A minibinder against a bacterial response regulator

The starting design is a 90-residue minibinder that lays two helices against a bacterial response regulator, covering a surface made of helix, strand and loop. All structures and effects on binding described here are computed, so they may be mistaken.

Target sequence: MANLLVIDDEESIRFSFSKFLTAEGHKVLTAKDYREALTRMDEAEFELILADIFLGDGWGIDILREVMRRNLKTRVIIMTAYPSAETLQDSFRMHAVDYLVKPLKQDGLIHSVNKALQI

Starting design: QEEEEEEEEEEAARELMELVELMRELMYMYYSLKSEGGDDEETAEEIEEIYDEAREAVEEFLAALRKGNGASRARFLRKFIRRLRKRLRR

A model of the two together, with the target as the first chain:
């Protein structure tokens, strides 16, 4: 059981991922954009954040930067429908624990989350 | 002409997805080793050195990809990661 934050601008992703991960026994909060994600991070601590790379008002990479700036132990998985060498490199440099290419199936999401939480 | 461009685009996309999988493997190895290594300072320094070498290799790959040499650099990166994996296991 872990506290998870799912950051994605698509309501369907927030709903389905929250449903899947809650069914696994986790506590899941969601955020639709960068500002809301910061509010969630101010209000609670998370073991794992799943962040879409494009958040409308900011970037998922900026979540990685914020975790580092705050010296948090929170792990971050980066998600994207538009993989690129640049965002992959940025995710690697900023110590993301995983880089997931959407669309994701339920089993793949759960597998990646379980792996990230065990390390 | 058009067929050649499509083949190059498909190969570049394939190379990118191969890089994604290799990088995911490196991310997992890094965190697994940090978790297993505990507080041993020498082990932690070795893990960070290996990670930095991998980062440099990835940067070389990305530079080569922009110049159209991605296929040969993908093979180089795979060999480099294989050697790093061997070092981690020793």
């Amino acid at each position: 059981m872990a506290n998870l934050l799912v950051i994605d601008d698509e309501e369907s992703i927030r709903f389905s991922f929250s449903k899947f991960l809650t069914a696994e026994g986790h506590k899941v909060l969601t955020a639709k954009d960068y500002r809301e994600a910061l509010t969630r991070m101010d209000e609670a601590e998370f073991e794992l954040i799943l962040a879409d790379i494009f958040l409308g008002d900011g970037w998922g990479i900026d979540i990685l930067r914020e975790v580092m700036r705050r010296n948090l132990k929170t792990r971050v998985i980066i998600m994207t429908a538009y993989p690129s060498a640049e965002t992959l490199q940025d995710s690697f440099r900023m110590h993301a624990v995983d880089y997931l290419v959407k669309p994701l199936k339920q089993d793949g999401l759960i597998h990646s989350v379980n792996k990230a939480l065990q390390i | 002409q058009e067929e050649e461009e499509e083949e190059e685009e498909e190969e570049a996309a394939r190379e990118l997805m191969e890089l994604v999988e290799l990088m995911r493997e490196l991310m997992y190895m890094y965190y697994s080793l940090k978790s297993e290594g505990g507080d041993d300072e020498e082990t932690a320094e070795e893990i960070e050195e290996i990670y930095d070498e991998a980062r440099e290799a990835v940067e070389e790959f990305l530079a080569a990809l922009r110049k159209g040499n991605g296929a040969s650099r993908a093979r180089f990166l795979r060999k480099f990661i294989r050697r790093l994996r061997k070092r981690l296991r020793r």

The binder's first helix sets Leu19, Val20 and Met23 against target Leu88, while binder Arg24 forms a salt bridge with target Asp98 and a hydrogen bond to the backbone of target Tyr99. Both helices enclose target Phe92, and in the second, Glu59 pairs with target Arg93. Each round modifies the incumbent, the best design so far, and is judged against it.

Round 1 changes binder Arg24 to Tyr and Tyr51 to Trp, and is predicted to be damaging. The variant has no reliable placement on the target. Tyrosine lacks the charge that paired with target Asp98, and tryptophan may fit poorly where Tyr51 hydrogen-bonded to the backbone of target Phe92. Either could be responsible.

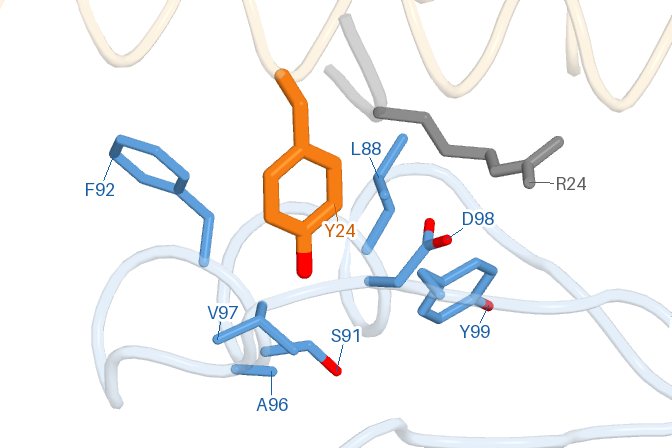
Arg24 to Tyr near target Asp98 and Tyr99, with the old side chain gray, the new one orange and target residues blue. In every panel, a dashed line is a polar contact in that particular model; the discussion ignores those that don't recur across predictions.

Round 2 pairs Tyr28 to Phe with Glu59 to Ala, and the prediction is again damaging. The first replacement removes a hydroxyl beside target Lys115 and Ile119, and the second removes the acid facing target Arg93. With the binding geometry left uncertain, their effects cannot be separated.

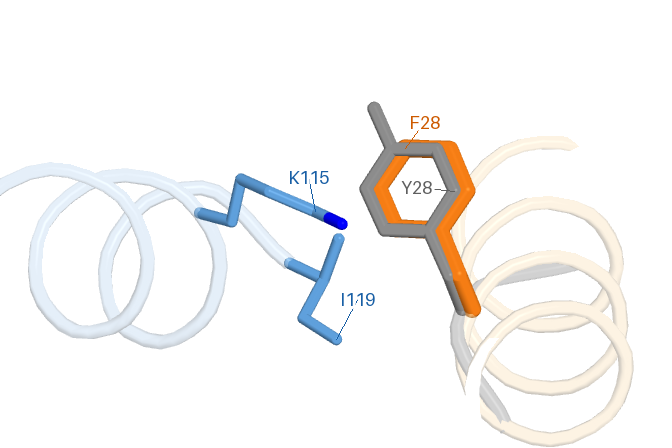
Tyr28 to Phe beside target Lys115 and Ile119.

In round 3, Met27 to Val and Tyr31 to Leu are predicted to be damaging together. No dependable complex emerges. Met27 spans target Ser91, Phe92, Val97 and Asp98, a reach that valine probably lacks, and leucine cannot repeat the hydrogen bond from Tyr31 to the backbone of target His95.

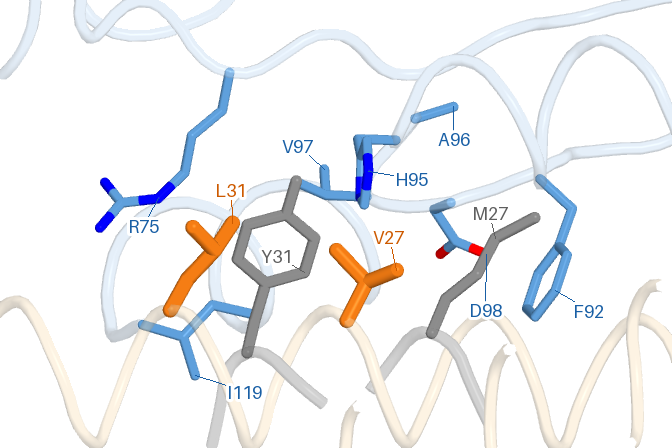
Met27 to Val and Tyr31 to Leu near target Phe92, His95 and Val97, with the variant laid onto the earlier pose.

Val20 to Leu with Leu62 to Asn, in round 4, is also expected to be damaging, and the variant's position is unresolved. Leucine may crowd the spot against target Leu88 and Tyr99, or polar asparagine may be a poor substitute for the nonpolar contact with target Ala85 and Gln89.

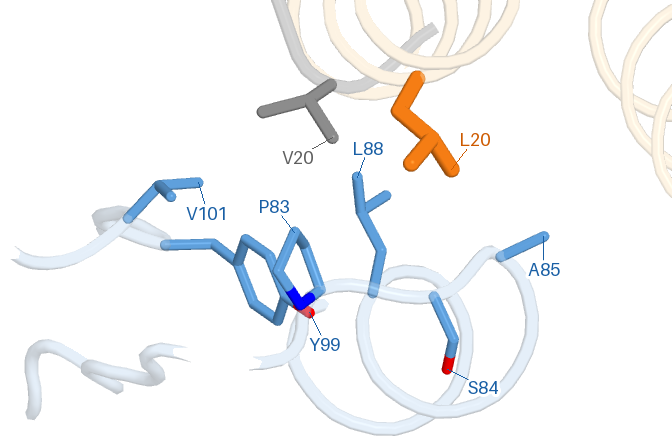
Val20 to Leu near target Leu88 and Tyr99.

Round 5 brings Tyr51 to His and Arg55 to Leu, predicted to be highly advantageous. His51 keeps the hydrogen bond to the backbone of target Phe92 and the contacts with Phe92 and His95. Both new side chains also reach target Arg93, while binder Met27 and Tyr31 pick up target Ala96 and Arg75, respectively. Leucine plausibly gives Phe92 a better nonpolar neighbor and removes a like charge near Arg93, though the credit belongs to the pair. This becomes the incumbent.

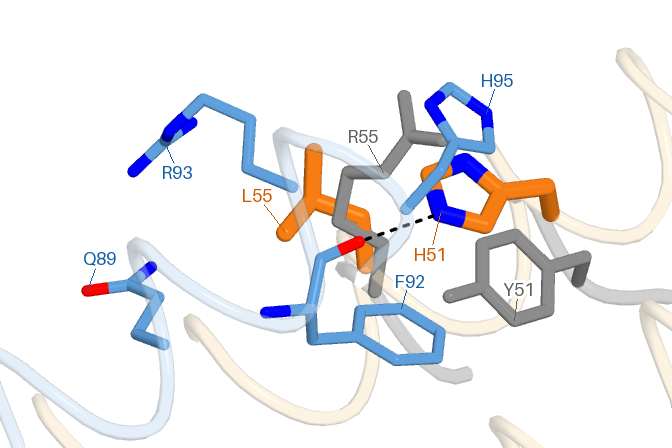
Tyr51 to His and Arg55 to Leu around target Phe92, Arg93 and His95.

Round 6, Leu55 to Phe, is predicted to be tolerated. The ring stays against target Phe92 and Arg93 and extends to Gln89, suggesting that there is room here but little to gain by filling it. The incumbent keeps leucine.

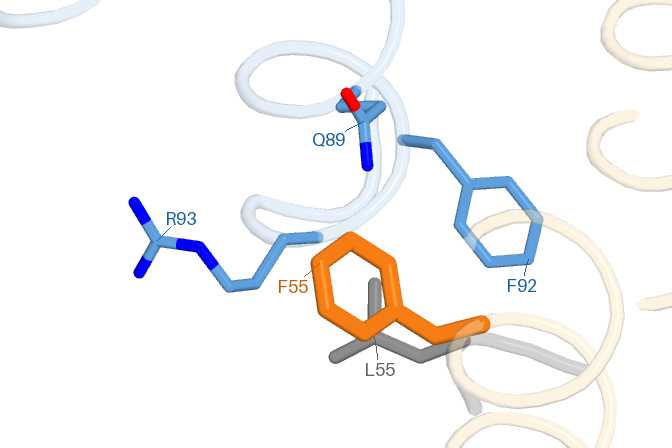
Leu55 to Phe beside target Gln89, Phe92 and Arg93.

For Met23 to Thr, in round 7, the prediction is advantageous. Threonine touches target Leu88 and Phe92 just as methionine did. Elsewhere, binder Val58 gains contact with Phe92 and binder Met17 loses target Val101. The shorter side chain may let the two helices settle more closely around Phe92. Thr23 is carried forward.

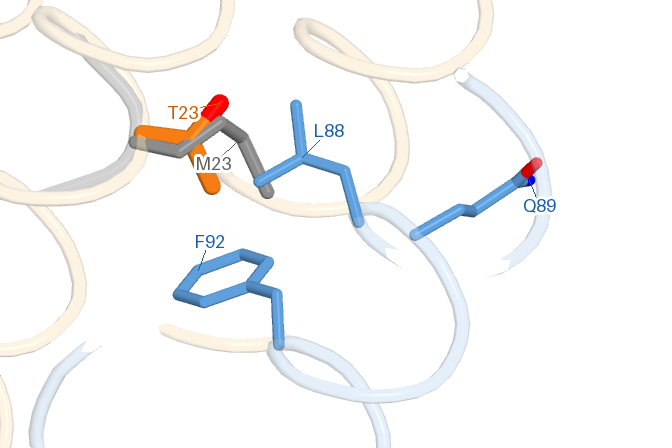
Met23 to Thr beside target Leu88 and Phe92.

Round 8 changes Glu59 to Gln, a replacement predicted to be damaging. Glutamine still lies against target Gln89, but the hydrogen bond to it and the salt bridge to target Arg93 disappear, and binder Tyr31 loses target Arg75. These losses may contribute, although they do not establish that the position needs an acid.

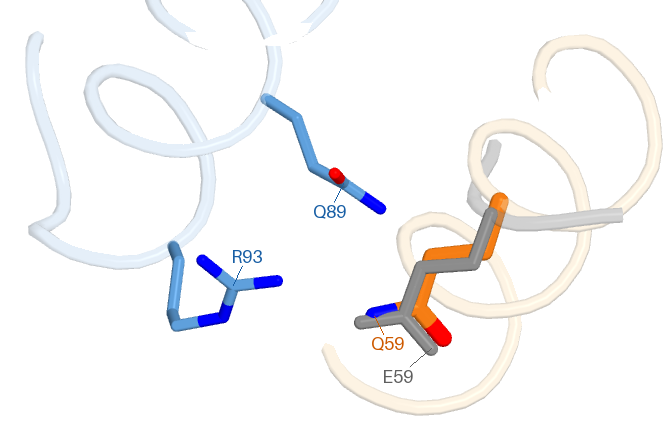
Glu59 to Gln near target Gln89 and Arg93.

Thr23 to Trp, in round 9, is predicted to be severely damaging. Beyond target Leu88 and Phe92, the large ring reaches Ser91, Ala96, Asp98 and Tyr99. Its binder neighbors rearrange: Met27 trades target Ser91 and Asp98 for His95, and Arg24 shifts from lying against Tyr99 toward Asp98. The added contacts seem to come at the cost of crowding the center of the interface.

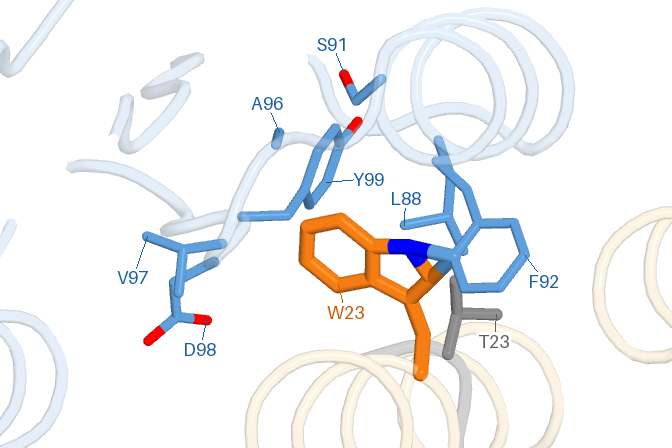
Thr23 to Trp among target Leu88, Ser91, Phe92 and Tyr99.

Round 10 combines Leu55 to Ile with Glu59 to Tyr, and is expected to be very damaging. The variant cannot be placed with confidence. Isoleucine branches next to the backbone and may sit less well against target Phe92, while tyrosine puts a bulky ring where an acid met target Gln89 and Arg93.

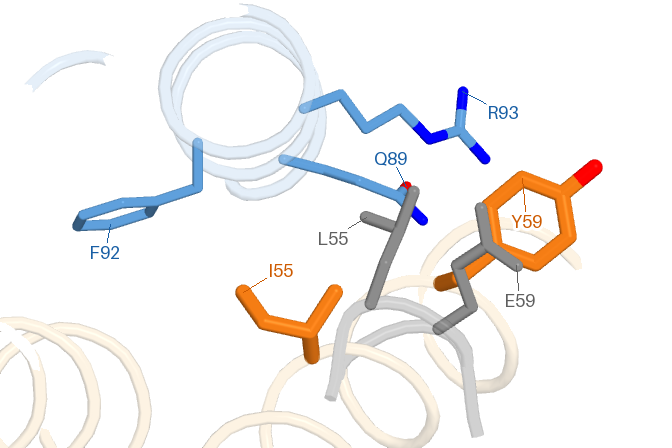
Leu55 to Ile and Glu59 to Tyr near target Gln89, Phe92 and Arg93.

In round 11, Leu55 to Trp and Leu62 to Ser are likewise predicted to be severely damaging, with no trustworthy bound arrangement. Tryptophan may exceed the space near target Phe92 that accepted phenylalanine, and serine offers little nonpolar surface to target Ala85 and Gln89. Neither effect is isolated.

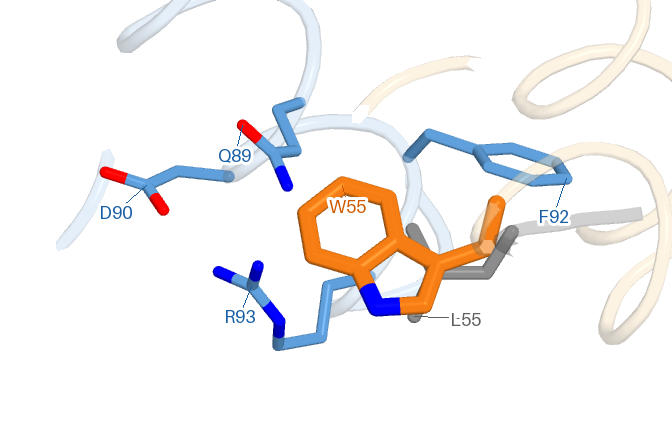
Leu55 to Trp near target Gln89, Phe92 and Arg93, with the variant overlaid on the earlier pose.

Round 12 tries Val20 to Ile with Glu59 to Met, and the predicted effect is damaging. Ile20 adds target Pro83 and Val101 to its contacts with Leu88 and Tyr99. Met59 touches target Gln89 but forms neither the hydrogen bond nor the salt bridge, and binder Leu62 loses Gln89. Whatever isoleucine adds, the pair is no improvement.

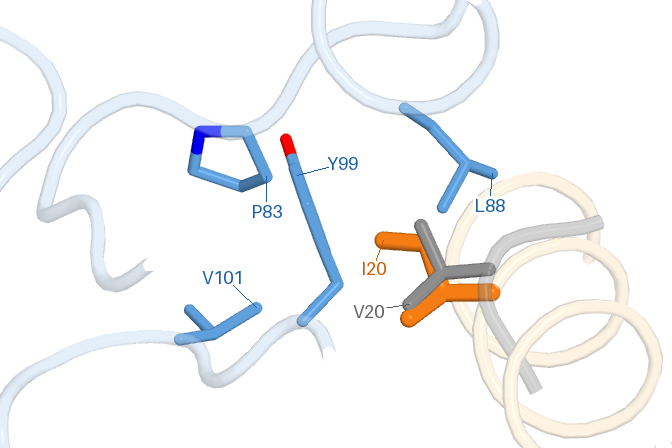
Val20 to Ile among target Pro83, Leu88, Tyr99 and Val101.

Tyr31 to Thr, in round 13, is predicted to be tolerated. Threonine gives up target His95, including the backbone hydrogen bond, but retains Arg75, Val97 and Ile119. That bond therefore appears dispensable, and a smaller side chain seems sufficient. The incumbent is unchanged.

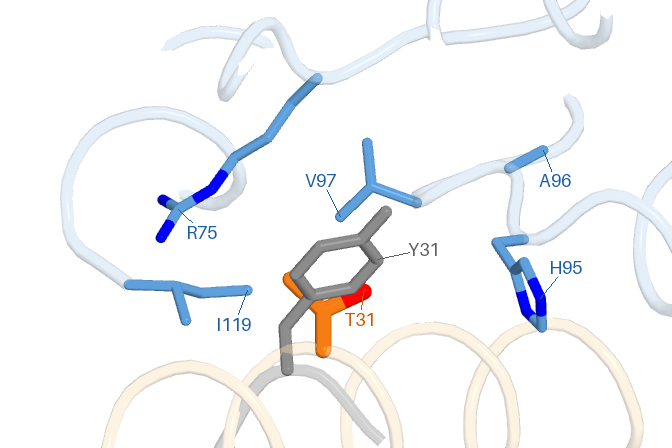
Tyr31 to Thr near target Arg75, His95, Val97 and Ile119.

Round 14 makes Met27 to Trp and Tyr28 to Ile, which are predicted to be heavily damaging and leave the docking uncertain. Flexible Met27 fits among target Ser91, Phe92 and the stretch from Ala96 to Tyr99, where a rigid ring may not. Isoleucine may also fail to cover target Lys115 and Ile119 as tyrosine did.

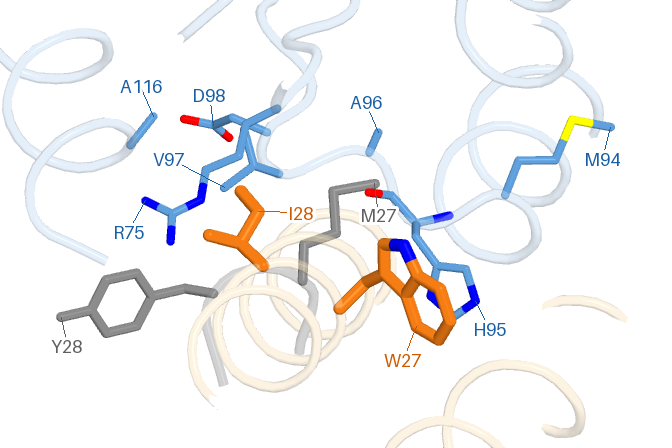
Met27 to Trp and Tyr28 to Ile near target His95, Val97 and Asp98, with the variant superposed on the earlier pose.

In round 15, Ala12 to Lys and Ser32 to Gln are predicted to be advantageous. Position 12 has no persistent contact with the target before or after, position 32 only grazes target Ile119 in both forms, and binder Leu16 loses target Ala85. The contacts do not explain the gain. Both replacements join the incumbent.

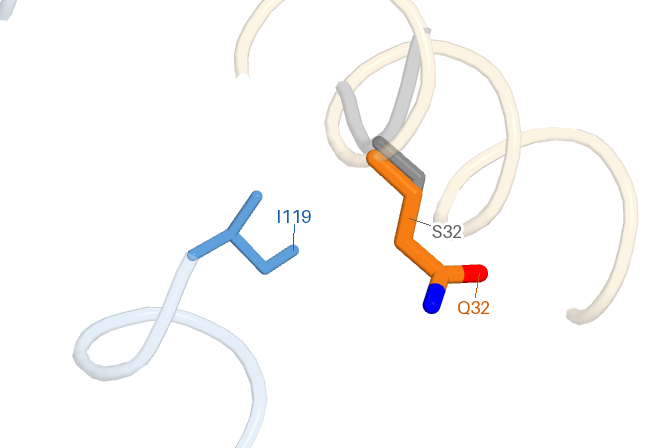
Ser32 to Gln near target Ile119.

Round 16 reverts Thr23 to Met, and is predicted to be damaging. Target Leu88 and Phe92 remain in touch with the side chain, but binder Val58 loses Phe92. This mirrors round 7 and supports the inference that a compact residue here lets the second helix close in.

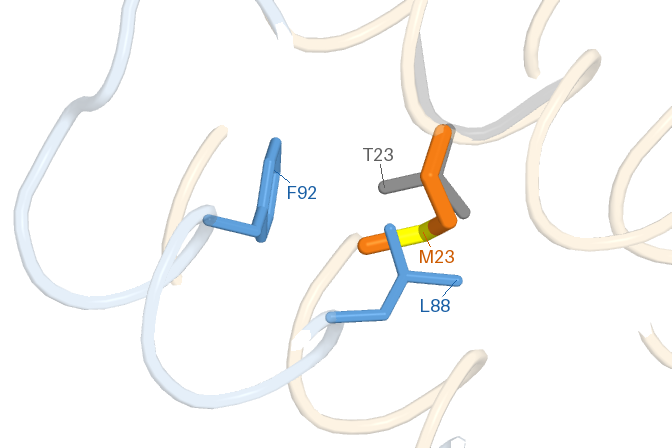
Thr23 to Met beside target Leu88 and Phe92.

With Glu59 to Lys, round 17 is expected to be tolerated. Lysine keeps contact with target Gln89, though the salt bridge to target Arg93 goes and binder Val58 loses target Phe92. Since reversing the charge makes little difference, the salt bridge seems inessential, and its loss is a doubtful explanation for the glutamine result. The incumbent retains Glu59.

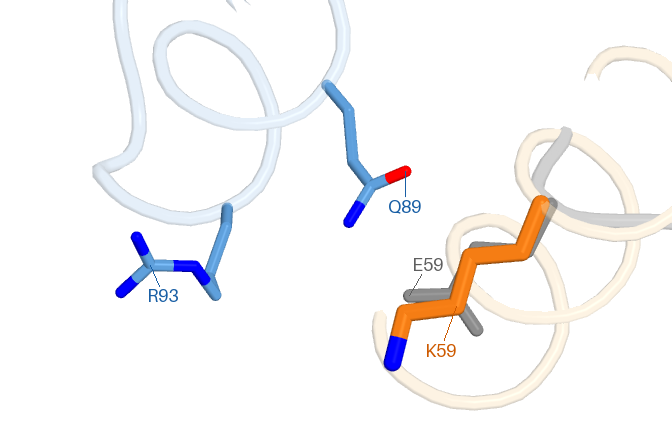
Glu59 to Lys near target Gln89 and Arg93.

Round 18 joins Tyr31 to Leu with Leu62 to Val, a combination predicted to be advantageous. Leu31 keeps target Arg75, Val97 and Ile119 without the hydrogen bond to His95, and Val62 keeps target Ala85 but not Gln89. Binder Leu16 regains Ala85, and binder Gln32 now rests against Ile119. Smaller nonpolar side chains at both ends may let the binder seat better, though neither can be credited alone. The result also casts suspicion on Val27 in round 3, albeit in a different background. Both replacements are kept.

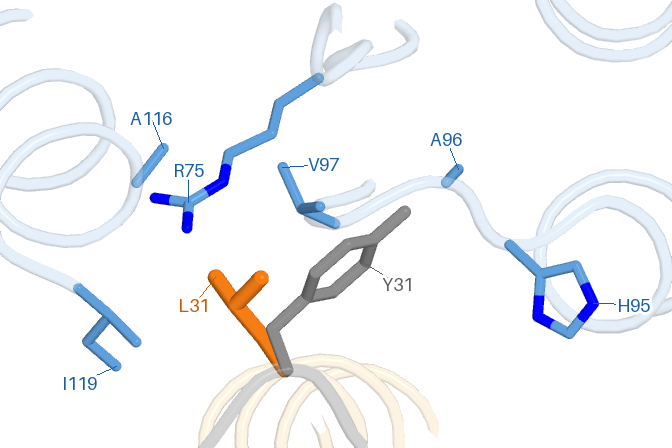
Tyr31 to Leu near target Arg75, Val97 and Ile119.

The round 18 design is the best overall. It has a confidently modelled interface and is predicted to be highly advantageous relative to the start, from which it differs by Lys12, Thr23, Leu31, Gln32, His51, Leu55 and Val62.

Final design: QEEEEEEEEEEKARELMELVELTRELMYMYLQLKSEGGDDEETAEEIEEIHDEALEAVEEFVAALRKGNGASRARFLRKFIRRLRKRLRR

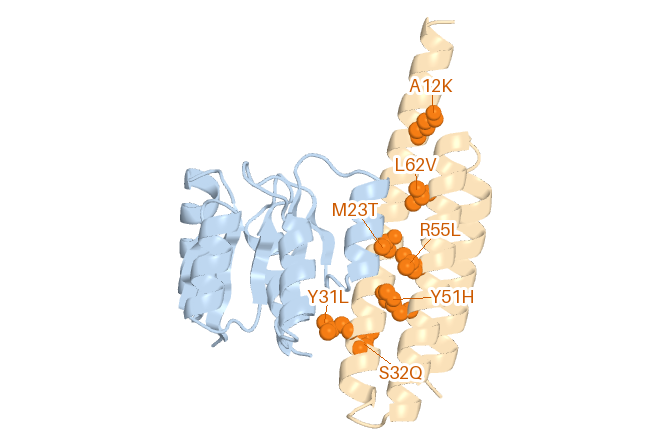
The final complex, with the target pale blue, the binder pale orange and the side chains that differ from the start as orange spheres.

The predictions favor a snug, largely nonpolar enclosure of target Phe92 and Leu88, built from binder Leu19, Val20, Thr23, Leu26, Met27, Ala54, Leu55 and Val58. Position 23 does best with compact threonine, and position 55 accepts leucine or phenylalanine, with His51 nearby hydrogen-bonding to the backbone of target Phe92. Flexible Met27, Arg24 at target Asp98 and Tyr99, and Tyr28 at target Lys115 and Ile119 are worth preserving, although they were changed only in pairs. At the edges, the predictions favor modest nonpolar side chains, with Leu31 toward target Val97 and Ile119 and Val62 toward target Ala85. Position 59 accepts glutamate or lysine and fares worse with glutamine. They disfavor bulk at 23 and, less certainly, tryptophan at 27, 51 or 55 and polar residues at 62. On this surface, touching more of the target does not by itself improve predicted binding.